Binder design against a YbaB/EbfC family protein

A phenylalanine, one place from the end of the chain, is the only aromatic residue in the site considered here. It lies on a loop, while most of the site is helical. The target is a YbaB/EbfC family nucleoid-associated protein from Actinokineospora, and the sequence may cover just one domain.

Target sequence: MQDPDQLIDDIERDLADTVRNAQVMQAEMATVTARVSEDGVSVEVNHMGNLTHLDLTNSAREEPTLAARILRLVAEAQAKLPDAMRAGVPSAQGTATLDVIVDQTRAMFPEPEPDEYVRGGGPVRSDDEPDDDFYSRGGLFR

Starting minibinder, 65 residues: PSELLRALQEAPDPESFRAALRQVKRRGSRREKEEVRRYLVPMLESGGYPRIIERVRIARRVPPR

Predicted complex (target, then binder):
């Protein structure tokens, strides 16, 4: 067995590295965004799912269904966040912590469905997530 | 458990945990250091200190800087 003083030094050093890696992960996560653009409308959401950027061309501003299209594009952008998090947080790839955050984000922002999409299958699992999923996204960080 | 081990177990954040480790190194008897080793080794074998960091993050709602 290693000298106890050396073991303690190794553990302190490893803990310092773990804390640094967690801080790097937090900083990387905070920069994650998702963007969708379609026919003169461009939207961007941050890692919390909040709309932070909206660009409209003059012709898009004249559309009678603009509001509905913006809402749909925001939902599509939000649905891209799980993949964007995995790509944008390389320091935490393969960790259980990132997996939990990604799963909670996927449950909070599911893939948009077609208007007639009424299925009891796979998408229902996402709709069955309890409201507690929001506490890690909204309830804990207000 | 000794005062030194209890301080480690009750540390509320990583900085306090590191300070407790330094106290074990500086002030711990051979018996107390062995007691702390028996507590720490399983934590290392289970994947290091992610559980300590995760517990602090949940309790504080923000990772320590």
């Amino acid at each position: 067995m290693q000298d106890p003083d050396q073991l303690i030094d190794d553990i302190e050093r490893d803990l310092a590295d773990t804390v640094r890696n967690a801080q790097v992960m937090q900083a990387e996560m905070a920069t994650v965004t998702a963007r969708v653009s379609e026919d003169g409308v461009s939207v961007e959401v941050n890692h919390m799912g909040n709309l932070t950027h909206l660009d409209l061309t003059n012709s898009a501003r004249e559309e009678p269904t603009l509001a509905a299209r913006i809402l749909r594009l925001v939902a599509e952008a939000q649905a891209k966040l799980p993949d964007a998090m995995r790509a944008g947080v390389p320091s935490a790839q393969g960790t259980a912590t990132l997996d939990v955050i990604v799963d909670q984000t996927r449950a909070m922002f599911p893939e948009p469905e077609p208007d007639e999409y009424v299925r009891g299958g796979g998408p229902v699992r996402s709709d069955d997530e309890p409201d507690d999923d929001f506490y890690s996204r909204g309830g804990l960080f207000r | 458990p000794s005062e030194l081990l209890r301080a480690l177990q009750e540390a509320p954040d990583p900085e306090s945990f590191r300070a407790a480790l330094r106290q074990v190194k500086r002030r711990g008897s051979r018996r107390e250091k062995e007691e702390v080793r028996r507590y720490l080794v399983p934590m290392l074998e289970s994947g290091g200190y992610p559980r300590i960091i995760e517990r602090v993050r949940i309790a504080r709602r923000v990772p320590p800087r």

Nothing here is tested at the bench: all structures and all effects on binding are computed. Each mutant is made from the current lead, the best design so far, and compared with it. The starting design is the first lead, and it has no reliable pose on the target.

1. What is the expected affinity change for the F17Y+L21V mutant? A decrease. In the binder's second helix, one replacement adds a hydroxyl to an aromatic ring and the other shortens a hydrophobic side chain. Neither the lead nor the mutant docks convincingly, so contacts cannot explain the loss or divide it between the two.

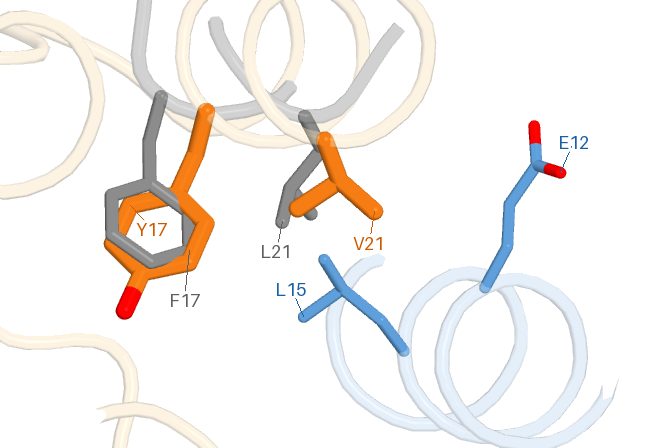
L21V and F17Y near target E12 and L15, with the old binder laid onto the new pose, old side chains in gray, new ones in orange and target residues in blue. These views use one predicted model apiece and draw its polar contacts as dashes; the discussion ignores those that don't recur across predictions.

2. Is R61A predicted to be better, worse or a tie? A tie. The long, charged arginine in the binder's fourth helix has no dependable placement, and the alanine that replaces it only grazes target M29, H47 and I101. Removing the charge is apparently not enough, perhaps because a methyl group offers so little surface. The starting design remains the lead.

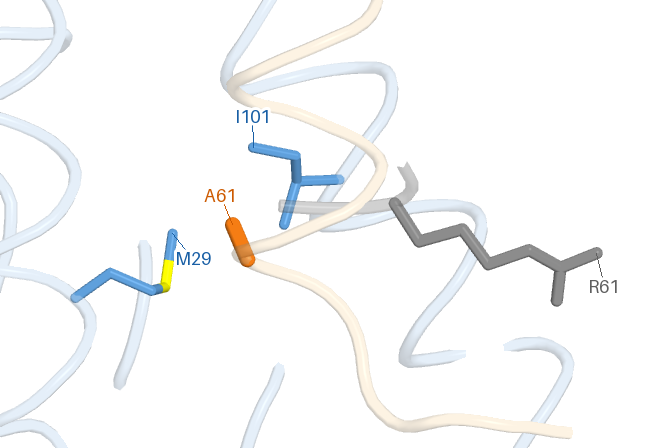
R61A near target M29 and I101, with the old binder laid onto the new pose.

3. Is this binder improved by L21P+K33Q? It appears not; predicted binding worsens. Proline tends to disrupt a helix, here the binder's second, and glutamine removes a positive charge from the third. Either could matter, but with no trustworthy pose before or after, the cause stays open.

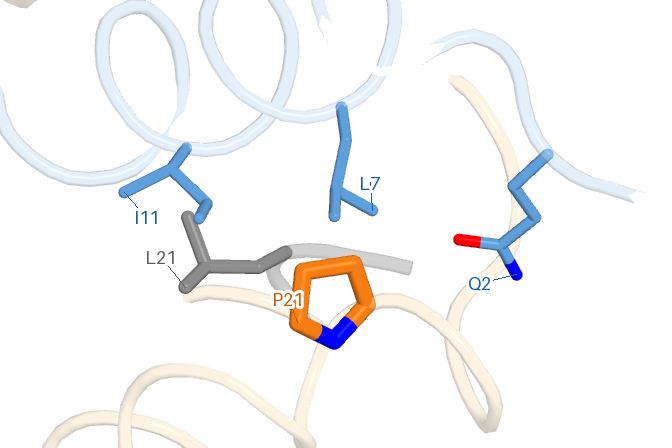
L21P near target Q2, L7 and I11, with the old binder laid onto the new pose.

4. Does the R60I+R61V mutant show enhanced predicted affinity over the current lead? Yes, greatly enhanced. With two arginines at the end of its fourth helix exchanged for branched hydrophobic residues, the binder takes up a defined pose. Its I60 rests against target V19, A22 and Q23, and its V61 against target A22, M25, M29 and I101. This largely nonpolar patch probably welcomes compact hydrocarbon far more than charge. The credit belongs to the pair, and the mutant becomes the lead.

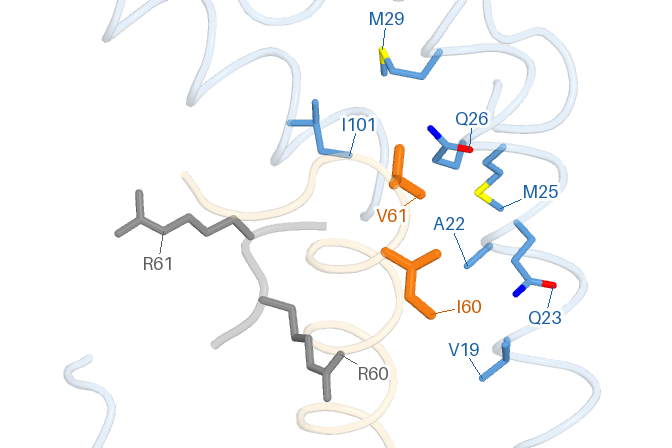
R61V and R60I among target V19, A22, Q23, M25, M29 and I101, with the old binder laid onto the new pose.

5. Briefly, what does L8H+Y39Q do to modelled binding? It impairs it. In the lead, L8 of the first helix brushes target G139, while Y39 of the third lies against target G138 and hydrogen-bonds to its backbone. Neither new residue keeps a steady contact. The pose moves, and binder L44 loses target I11. The tyrosine's hold on the loop is the more obvious loss, though the histidine may contribute.

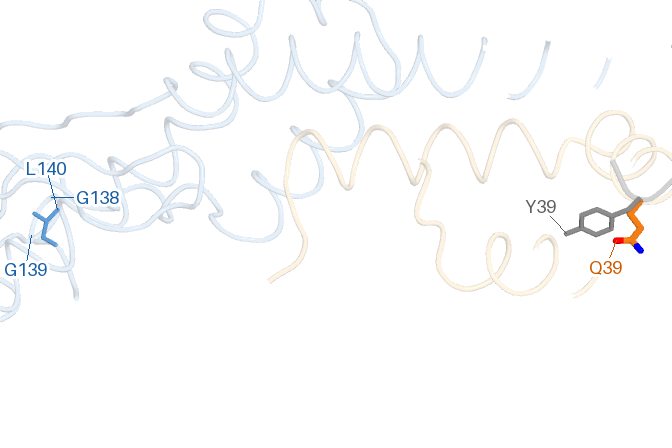
Y39Q beside target G138, G139 and L140.

6. What affinity change is expected from V61M? A large decrease. The binder's valine fits among target A22, M25, M29 and I101, whereas methionine leaves the design without a credible pose. Both are hydrophobic, so shape seems to matter too: a long, flexible chain may not fit where a short, branched one does.

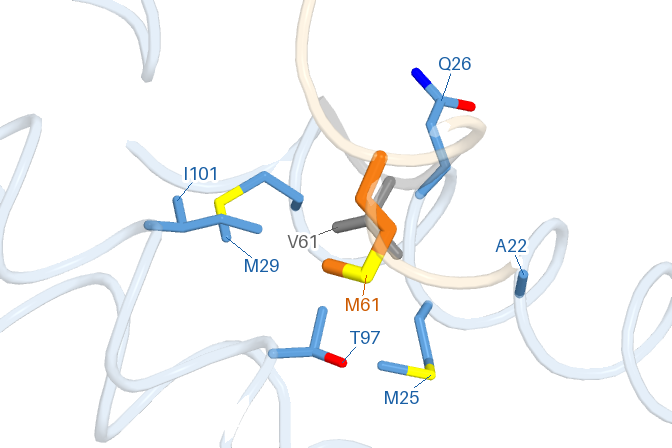
V61M with target A22, M25, M29 and I101 around it.

7. Does E54S come out better, worse or tied in the prediction? Much worse. Binder E54, in the fourth helix, lies against target T97 and hydrogen-bonds to both its side chain and its backbone. Serine hardly reaches it. Binder L40 also loses target L7, and new packing between binder Y49 and target D14 does not make up the difference. Position 54 probably needs a side chain long enough to span the gap.

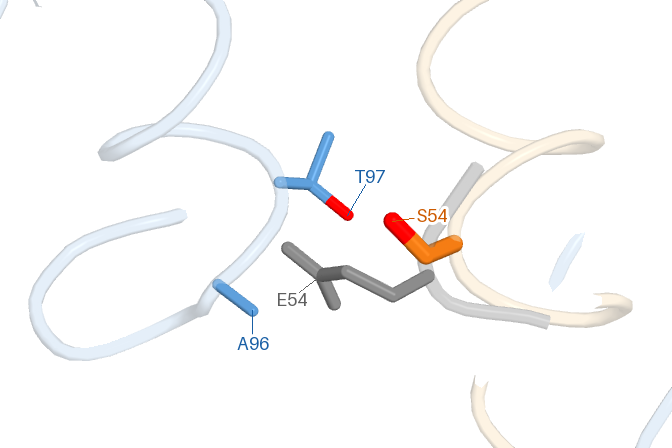
E54S beside target A96 and T97.

8. Does G48E+I60R improve the binder? It appears not; computed binding weakens. Binder G48, in the fourth helix, has no steady partner, and glutamate there merely skims target R137. Restoring arginine at 60 keeps the contact with target A22 but gives up V19 and Q23, although binder Y49 gains target L15. This fits a preference for a hydrophobic residue at 60, but the glutamate may share the blame.

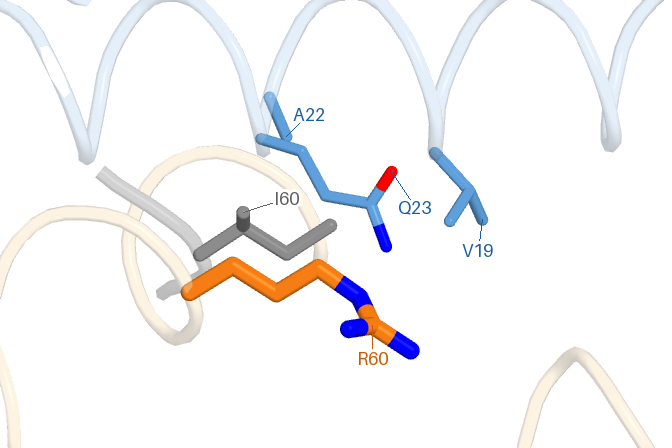
I60R beside target V19, A22 and Q23.

9. Is predicted affinity enhanced over the current lead in the E34S mutant? No, it is comparable. Binder E34, in the third helix, only just meets target P4, and serine has no steady contact. Binder R37 picks up a hydrogen bond to the backbone of target Q2, to no evident benefit. Position 34 looks peripheral, and the lead is unchanged.

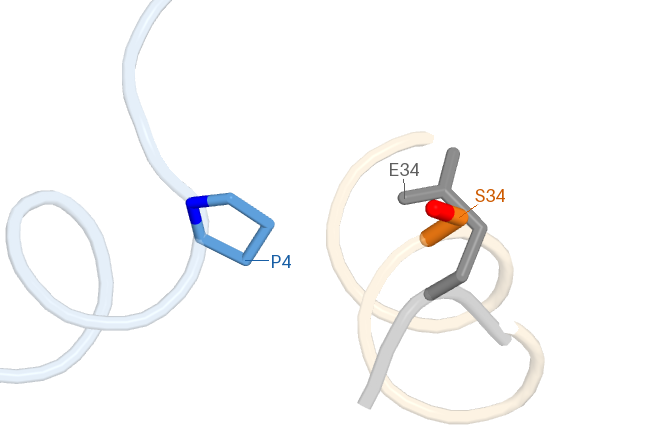
E34S near target P4.

10. In short, how does E54L affect predicted binding? It improves it. Leucine gives up the glutamate's hydrogen bonds to target T97 and packs against both target A96 and T97. Taken with the serine result, this suggests that position 54 needs reach more than polarity. Leucine covers the methyl-bearing surface without the cost of partly burying a charge. E54L joins the lead.

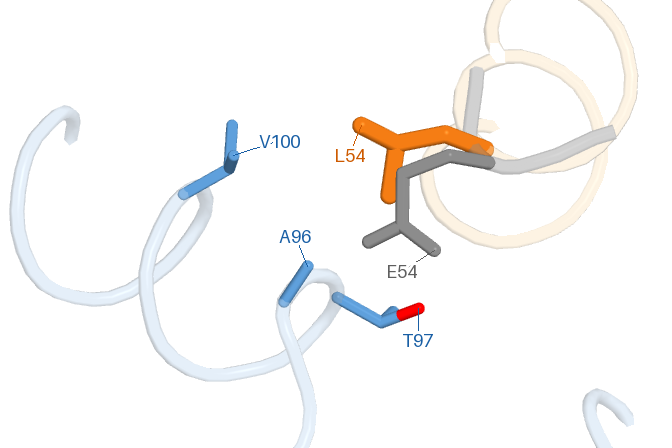
E54L with target A96, T97 and V100.

11. What is the expected affinity change for V61S? A steep decrease. The binder valine's packing on target A22, M25, M29 and I101 gives way to no well-defined pose at all. Serine is probably too small and polar for this patch. Alongside the arginine, alanine and methionine results, that points to a narrow preference for compact hydrophobic bulk.

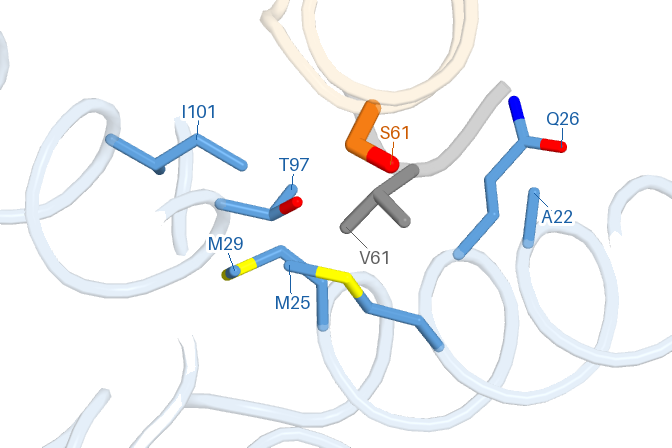
V61S with target A22, M25, M29 and I101 around it.

12. Better, worse or a tie: how is E10R predicted to fare? Better. Neither residue at this position in the binder's first helix touches the target steadily. Elsewhere, binder R55 gains packing and a salt bridge with target D132, while binder Y49 loses target L140. Reversing the charge may suit this acidic target, but no direct contact explains the gain. E10R is carried forward.

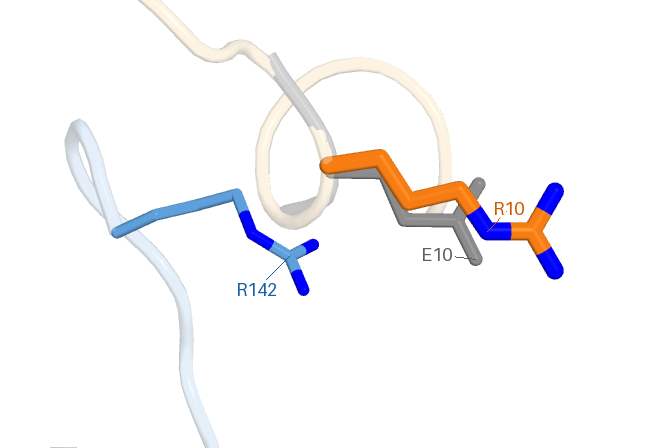
E10R near target R142.

13. Is the binder improved by K33A+E34D? It appears not; predicted binding barely changes. In the binder's third helix, alanine keeps the lysine's contact with target P4 but loses its packing and salt bridge with target D5. Aspartate at 34 skims P4 just as glutamate does. Binder K25 and R55 also let go of target D5 and D132, respectively, while binder R37 bonds to the backbone of target Q2. These charged pairs seem to add little, perhaps because water competes for them. The lead stays as it is.

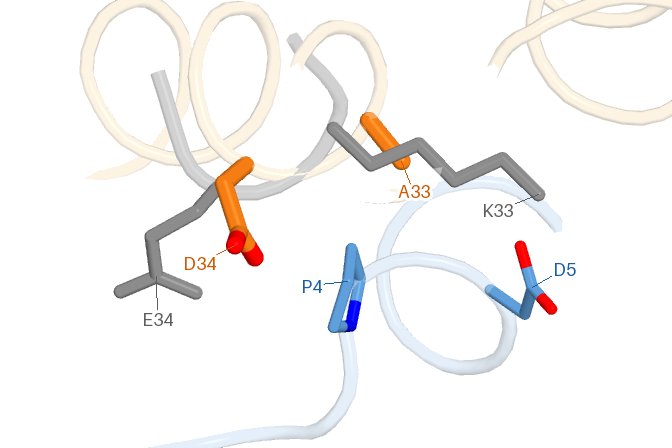
K33A and E34D beside target P4 and D5.

14. Does the Y49Q mutant show higher modelled affinity than the current lead? No, it is sharply diminished. Binder Y49, early in the fourth helix, hydrogen-bonds to target D14 and packs against target D14 and L15. With glutamine, the binder has no reliable placement. Glutamine can also form hydrogen bonds, so the ring's broad surface and rigid reach are probably what is missed.

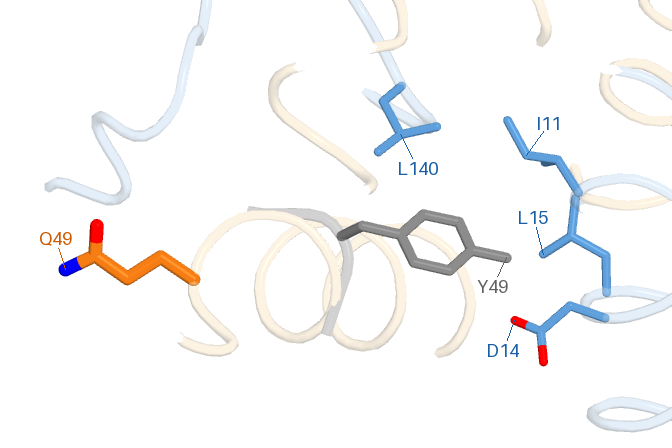
Y49Q near target I11, D14, L15 and L140, with the mutant laid onto the earlier design's pose.

15. Briefly, what is the predicted effect of I53L+R57Q on binding? It improves it. Both replacements lie in the binder's fourth helix, where leucine rests on target T18 as isoleucine does. Glutamine keeps the arginine's packing on target T18, A22 and T97 and its hydrogen bond to T97, and adds a bond to the backbone of T18. Binder Y49 trades target L15 for L140, and binder R55 loses target D132. A neutral amide linking two helical stretches is a plausible benefit, but its share cannot be separated from the leucine's. Both enter the lead.

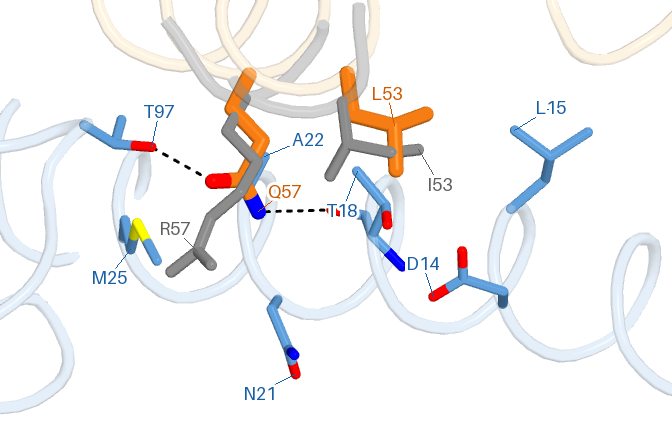
R57Q and I53L with target L15, T18, A22 and T97.

16. What change in affinity is expected for M43S? A large decrease. Binder M43, in the third helix, leans on target L140, and serine makes no lasting contact. Binder F17 also loses L140, binder A11 loses its backbone hydrogen bond with target F141, and binder R18 loses target L15, which binder L53 now touches. The methionine probably helps seat the target's hydrophobic loop, so that shortening it loosens neighbouring contacts too.

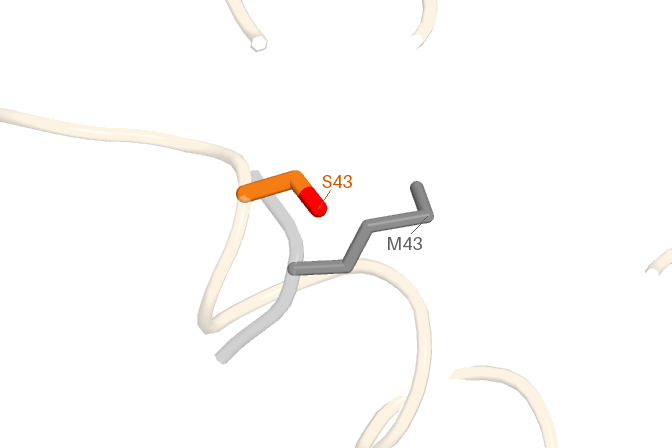
M43S, with the old binder laid onto the new pose and no target residue close enough to be drawn.

17. Is I52F+Q57E predicted to be better, worse or a tie? Worse. In the binder's fourth helix, phenylalanine keeps the isoleucine's contacts with target L140 and F141 and adds L15. Glutamate keeps the glutamine's packing and its bond to target T97 and reaches target M25, but loses the bond to the T18 backbone, having no amide hydrogen on its side chain to donate. Despite some new packing nearby, binder A11 and Y39 lose their hydrogen bonds to target F141 and G138, and binder L21 loses target E12. The ring may crowd the loop, or the charge may be unwelcome; this mutant cannot tell the two apart.

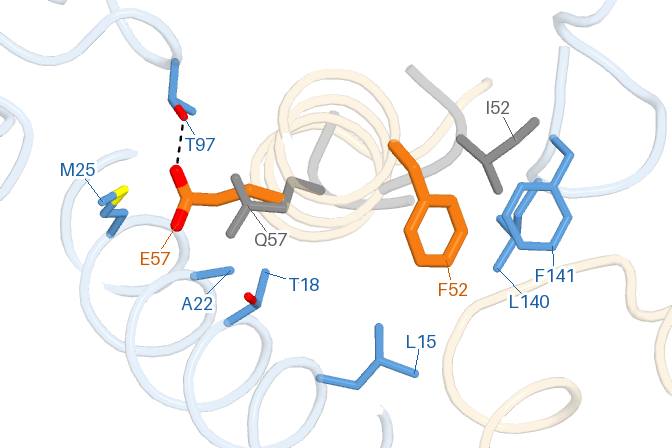
Q57E and I52F with target L15, T18, A22, T97, L140 and F141.

The best design overall is mutant 15, which carries E10R+I53L+E54L+R57Q+R60I+R61V. It is predicted to bind far better than the starting design, and its modelled interface is well defined.

Final sequence: PSELLRALQRAPDPESFRAALRQVKRRGSRREKEEVRRYLVPMLESGGYPRILLRVQIAIVVPPR

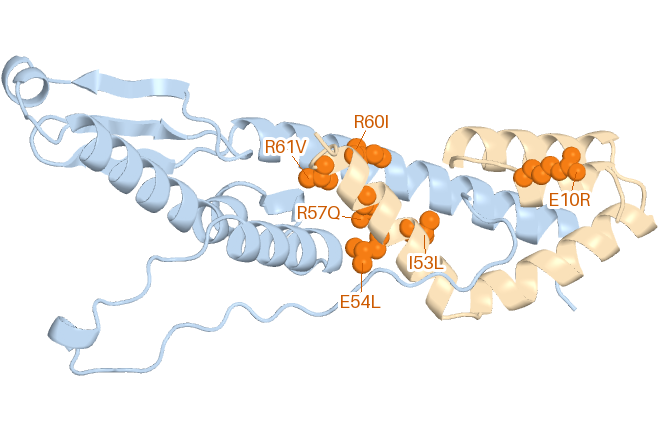
The whole final complex, with the target in pale blue, the binder in pale orange and the side chains that differ from the start as orange spheres.

The predictions favor a binder whose fourth helix presents a mostly uncharged face to the target's helices. Position 61 wants a compact hydrophobic residue, valine among those tried, against target A22, M25, M29 and I101. Leucine suits position 54, over target A96 and T97, and tyrosine suits 49, beside target D14. On evidence from paired replacements, isoleucine is favored at 60, and leucine at 53 with glutamine at 57, which hydrogen-bonds to target T18 and T97.

They also favor a hydrophobic seat for target L140 and F141, formed by binder F17, M43 and I52, with hydrogen bonds from binder A11 and Y39 to the loop's backbone. Of these, only M43 is tested alone. Arginine is preferred to glutamate at binder position 10 for unclear reasons, while 33 and 34 look tolerant. The choices to avoid, by these predictions, are serine at 43, 54 or 61, methionine at 61, glutamine at 49, arginines at 60 and 61 together, and extra packing that comes at the cost of backbone hydrogen bonds.